# Side-chain changes in a minibinder against FliS

A methionine on one helix of FliS, the flagellar export chaperone from Eubacteriales, sat in the middle of a hydrophobic patch bordered by glutamates. A 94-residue minibinder laid its second helix across this patch, with its first and third helices reaching neighbouring surfaces. The structures were modelled, and every verdict on binding was a prediction from those models rather than a measurement.

Target sequence: MSGNPYQKYKEEAVMTMTPGEMLLLLYDELLKRLTLAELHLNKENFNEFEKQVTRSEEIVRYLKETLDFQYPISRELYQMYDFFLVELSRAHASRKKELLQEVRRLAQELREAFGEAEKKVSE

Starting binder: SEESLFSDEPEGELTEEERAAEARIAAGVQQGNSQIQKIPSGLEGAKAIRALLLKMKAYLERRLAAGIDPEEARRQLAIVNERIAAIEAMIRAQ

Predicted starting complex, target first:
Amino acid sequence: MSGNPYQKYKEEAVMTMTPGEMLLLLYDELLKRLTLAELHLNKENFNEFEKQVTRSEEIVRYLKETLDFQYPISRELYQMYDFFLVELSRAHASRKKELLQEVRRLAQELREAFGEAEKKVSE
Amino acid sequence: SEESLFSDEPEGELTEEERAAEARIAAGVQQGNSQIQKIPSGLEGAKAIRALLLKMKAYLERRLAAGIDPEEARRQLAIVNERIAAIEAMIRAQ
């Protein structure tokens, strides 16, 4: 079943989310799209594979464009997001799932780090 | 089928409710990005970022050794090494 990330009940939950929770939601969407891209690649559904990679690129580009550069860590995040975009562009062109897997692994680790940071903000 | 109506079509094919939800999420993500970067992730956060940069470095070194896109791998590796040095200096200063 394809997931619509904006199901009605999700829309109402978004009304009550903190900004940190919204960031984590976008990370979860990225991870989902990367998983779907690999799934469709494995099934040789190339049109869906390309759609999922393109959506993943849009999410990463948005994360990169919304960085707040007054904070020192933003430069490291910028390079990580730029690296993701380079690798996703290559995965799109080459259809090598290893490139997707590496981006997903790193994105998962970022999501976990931000999840820990969000807990501290909520305290 | 009903689920395919929301299968990542261009923005112009979203319902009004979906478009409004996407705009709210986008605004919240921008604010969340700023708030998370404010947290002095302190030593623990800087170490997590360093660990990620080291994994990127290892991957790029493996790609370079395999001769896959070596010019781009060298470019990315130079940048990653610079960011590792910067984050390590930040960690030592704490």

Each round mutated the reference, meaning the best binder up to that point.

## Round 1: L52K and E72K

With L52K and E72K, the binder ended up with far worse predicted binding, and both were dropped. In helix 2, L52 had rested against target M80, L106, E109 and L110, while E72 in helix 3 had met target V86 and R90. The variant could not be placed reliably. Burying a charge and bringing lysine near arginine were both plausible costs, which this round could not separate.

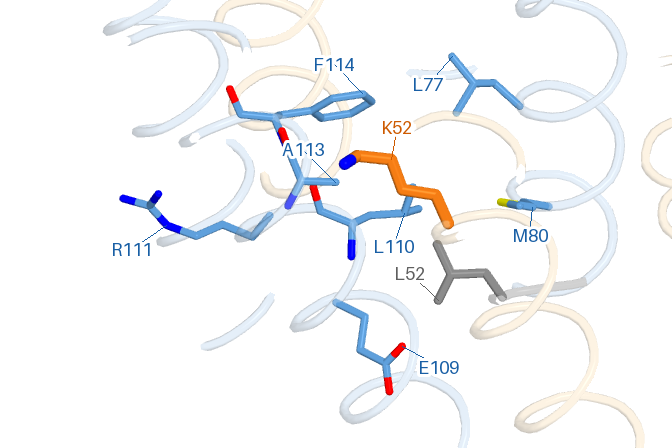
L52K laid onto the earlier pose near target M80, E109 and L110, with the old side chain gray, the new one orange and target residues blue. The close-ups each come from a single predicted structure, whose polar contacts are dashed; the description keeps to bonds found in a majority of the models.

## Round 2: Q30W and I87N

After Q30W and I87N, predicted affinity was lower, so the reference stood. Q30 in helix 1 had lain against target T66, and I87 in helix 3 against target E76. The new pose was uncertain, leaving the bulk of tryptophan and the loss of isoleucine packing as possible causes.

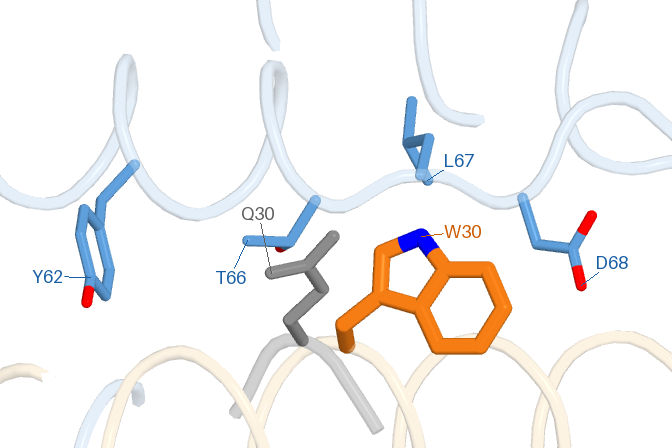
Q30W beside target Y62, T66 and D68.

## Round 3: K55M

The computed outcome of K55M was a loss of binding, and the lysine stayed. From helix 2, K55 had leaned on target L106 and formed a salt bridge with target E109. No dependable pose emerged for methionine, but its inability to offer that glutamate a polar partner was a likely explanation.

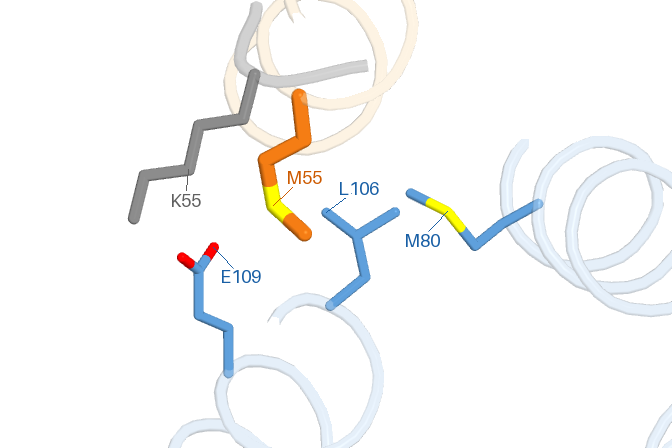
K55M with target M80, L106 and E109.

## Round 4: A21Q and A26R

Introducing A21Q and A26R raised predicted binding, and this helix 1 pair entered the reference. A21 had touched target Y6; glutamine kept that contact, reached target V14 and hydrogen-bonded to the backbone of target Y9. R26 retained alanine's packing against target Y62 and added a backbone hydrogen bond to it.

Elsewhere, binder F6 met target Y6, and binder E3 paired with target R55 while approaching the like-charged target E58. The longer side chains probably filled out the interface, though neither was tested alone.

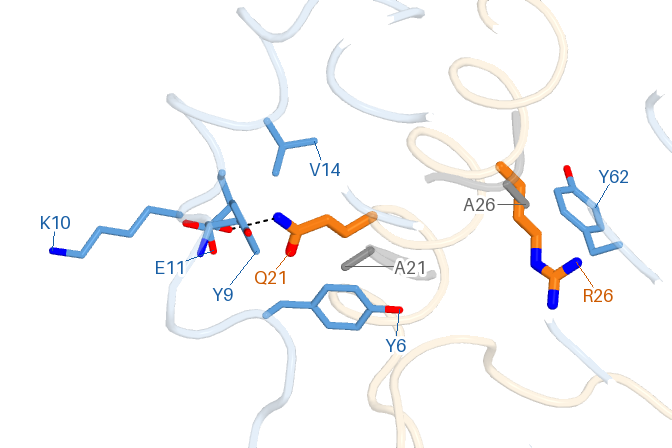
A21Q and A26R with target Y6, Y9, V14 and Y62.

## Round 5: F6I and S7E

As for F6I and S7E, modelled binding ended up about as before, and neither was kept. In the binder's N-terminal loop, F6 had covered target P5, Y6, L25, L26 and E29, whereas isoleucine only grazed target K8. Position 7 made marginal contact either way. Binder E3 lost its salt bridge, but binder R26 gained one with target E65, perhaps offsetting the loop's losses.

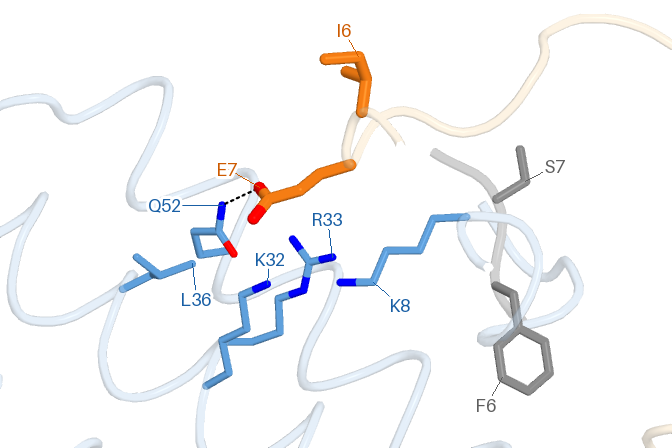
F6I and S7E near target K8, K32 and R33, with the old binder laid onto the new pose.

## Round 6: E17K

After E17K, computed affinity was essentially the same, and the reference held. This helix 1 mutation replaced a like-charge encounter with target E11 by a salt bridge. That looked favorable, but water competes for charged groups, which may have left little net gain.

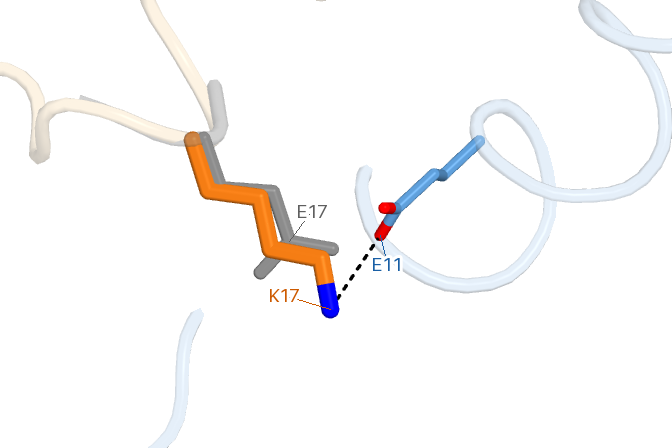
E17K beside target E11.

## Round 7: R75F

The predicted outcome of R75F was no appreciable change in binding, and it was set aside. The helix 3 arginine had only brushed target V86, and phenylalanine found no lasting partner. Some distant packing by binder F6 and I25 also disappeared without evident cost.

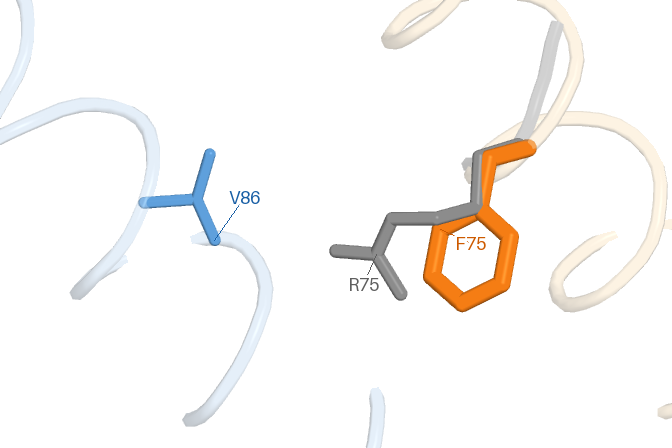
Binder mutation R75F near target V86.

## Round 8: L52I

Introducing L52I strengthened predicted binding and gave a new reference. Isoleucine met the same target residues as leucine: M80, E109 and L110. Elsewhere, binder R83 reached target R75, and binder K55 drew near the like-charged target R105. Branching closer to the backbone may have suited the patch, but the contacts alone did not explain the gain.

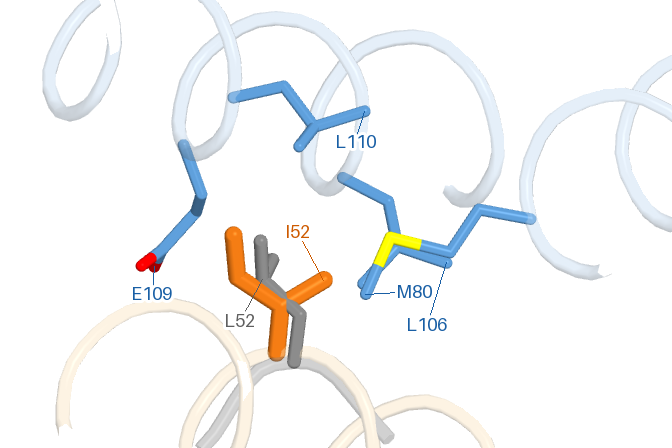
L52I among target M80, L106, E109 and L110.

## Round 9: E3L and E72L

With E3L and E72L, the binder was predicted to bind better, and both were carried forward. At loop position 3, leucine exchanged the salt bridge with target R55 for packing against it, and removed a negative charge near target E58. L72 lay against target V86, as glutamate had. Relief of repulsion or a better hydrophobic match to valine could have been responsible.

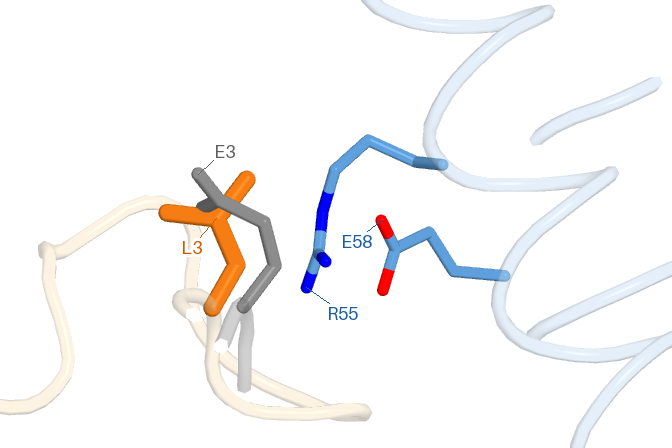
E3L with target R55 and E58.

## Round 10: L3I

After L3I, expected affinity was about the same, so leucine remained. The side chain's contact shifted from target R55 to target E58, suggesting that this loop position had no closely fitted pocket.

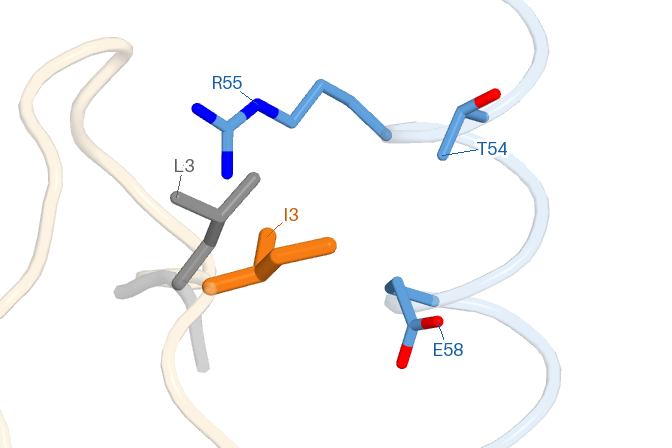
L3I near target T54, R55 and E58.

## Round 11: P40L

The modelled outcome of P40L was improved binding, and it joined the reference. Proline in helix 1 had touched target F114; leucine also reached target I73 and A117. Nearby contacts rearranged, with binder Q35 gaining target V121 and binder I36 losing target A117. Leucine probably covered this hydrophobic surface more fully, and may also have suited the helix better.

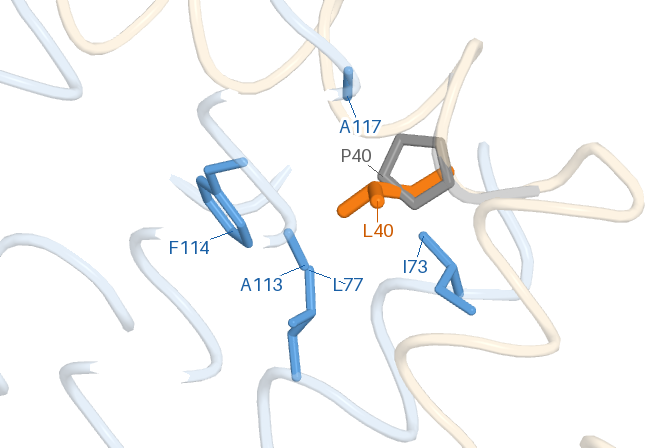
P40L among target I73, F114 and A117.

## Round 12: S7H and E18L

Introducing S7H and E18L left predicted binding much as it was, and neither was retained. Loop position 7 kept its backbone hydrogen bond with target R55. In helix 1, E18 had hydrogen-bonded to target N4 and touched target Y6, while leucine made no persistent contact. Those interactions seemed dispensable, or were balanced by binder Q21 reaching target E11.

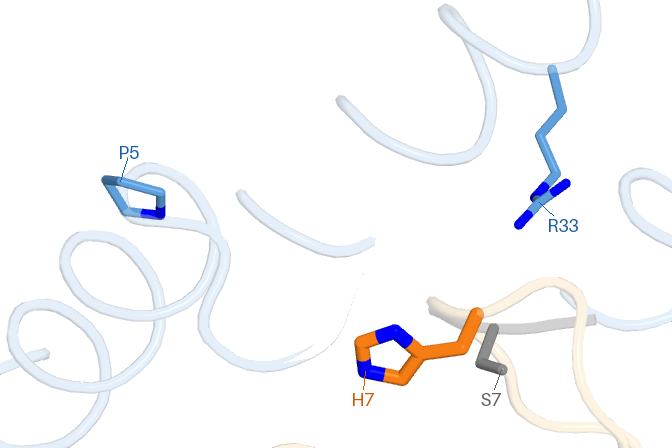
S7H with target P5 and R33.

## Round 13: Q30R

As for Q30R, the binder ended up with similar computed affinity, and glutamine stayed. Arginine rested on target T66 just as glutamine had, and its charge found no new partner.

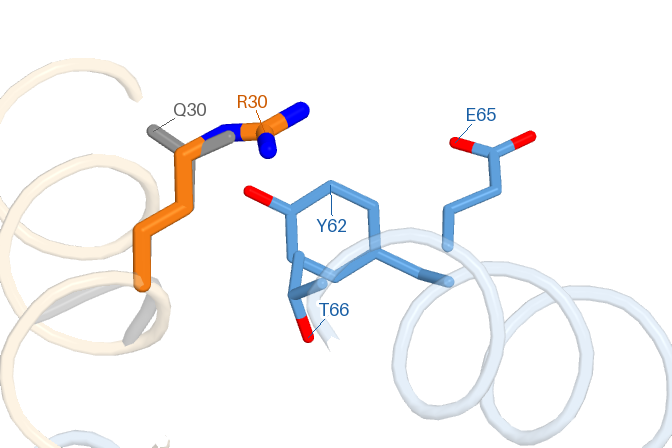
Q30R near target Y62, E65 and T66.

## Round 14: E17K and K55H

After E17K and K55H, predicted affinity was roughly unchanged, and the reference stood. K17 again paired with target E11. H55 replaced the salt bridge to target E109 with a hydrogen bond and avoided the like-charge approach to target R105. Set beside K55M, this suggested that a polar link to that glutamate mattered more than a full charge.

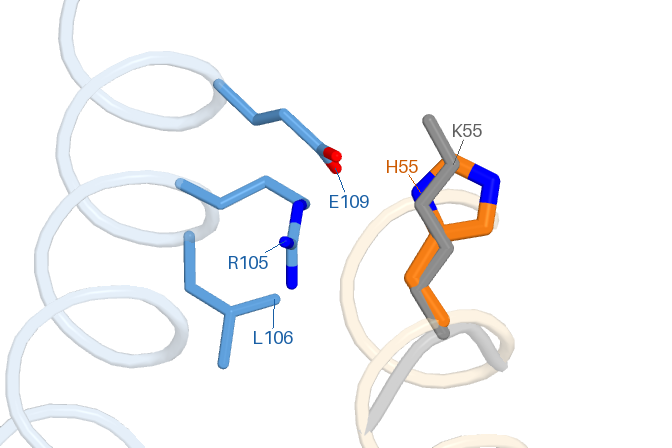
K55H with target R105, L106 and E109.

## Round 15: I49K

The predicted outcome of I49K was a large loss of binding, and it was discarded. I49 in helix 2 had nestled against target I73 and E76. Lysine lay against target M80 instead, and binder R83 lost its salt bridge with target E76. A charge in these largely hydrophobic surroundings was probably costly and may have disturbed the neighbouring helix.

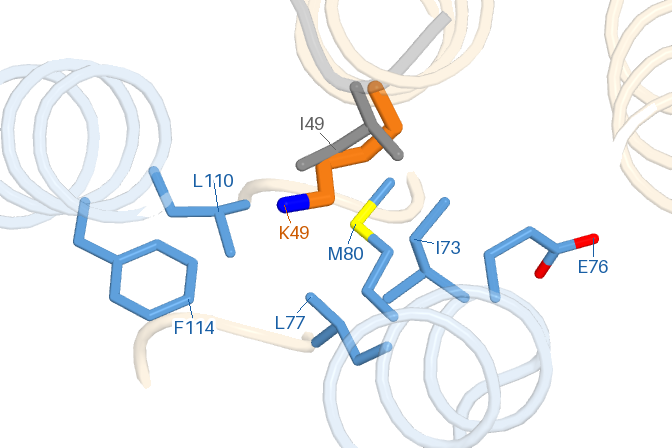
I49K among target I73, E76, L77 and M80.

## Round 16: L14M and I52S

Introducing L14M and I52S left modelled binding about level, and neither was adopted. Loop residue L14 had touched target Y6, whereas methionine had no stable contact. S52 kept target M80, lost target L110 and hydrogen-bonded to target E109. That bond may have compensated for the lost packing, so position 52 did not appear to demand a hydrophobic residue.

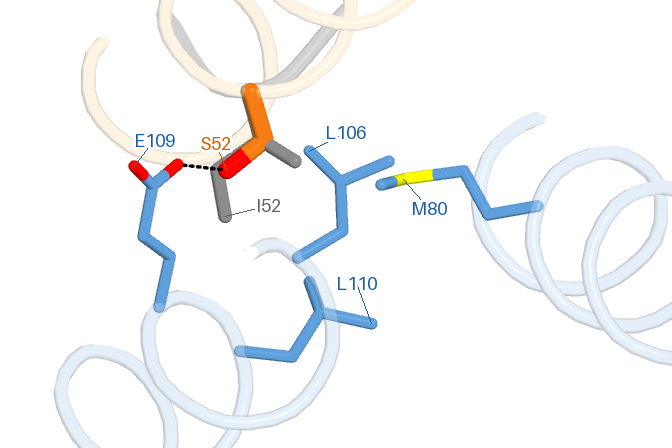
I52S with target M80, E109 and L110.

## The resulting design

The best design was the round 11 variant, carrying E3L, A21Q, A26R, P40L, L52I and E72L. Its predicted binding was far better than that of the starting binder, and its interface was modelled with confidence.

Final binder: SELSLFSDEPEGELTEEERAQEARIRAGVQQGNSQIQKILSGLEGAKAIRAILLKMKAYLERRLAAGIDPELARRQLAIVNERIAAIEAMIRAQ

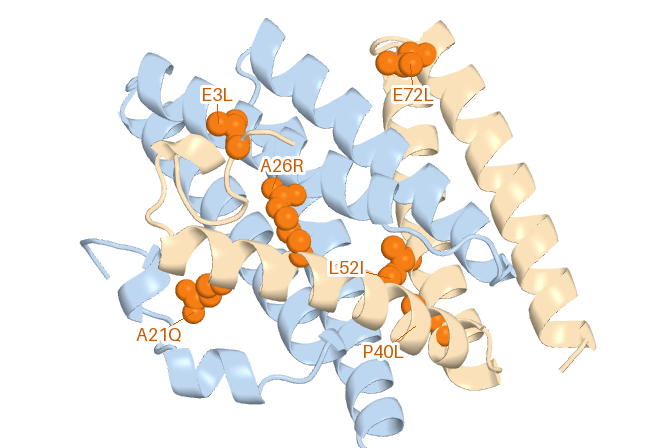
The whole final complex, with the target pale blue, the binder pale orange and side chains that differ from the start as orange spheres.

## What FliS wanted from a binder

The predictions favored aliphatic side chains over the target's I73, M80, L110 and F114. The clearest evidence was for leucine at binder position 40 and isoleucine at 49 and 52, although serine at 52 was tolerated alongside L14M. Binder V29, M56 and Y59 also lay against hydrophobic target residues but were never varied.

Around this core, the models preferred a side chain at binder position 55 that could bond to target E109. They also favored binder Q21 with R26, facing target Y6 and Y62 respectively, and binder L3 with L72, facing target R55 and V86. Each of those combinations was supported only as a pair.

The changes to avoid, by prediction, were lysine at 49, methionine at 55, and the pairs L52K with E72K and Q30W with I87N. Mutations tried at binder positions 6, 7, 14, 17, 18 and 75 made little computed difference, even when they added a salt bridge.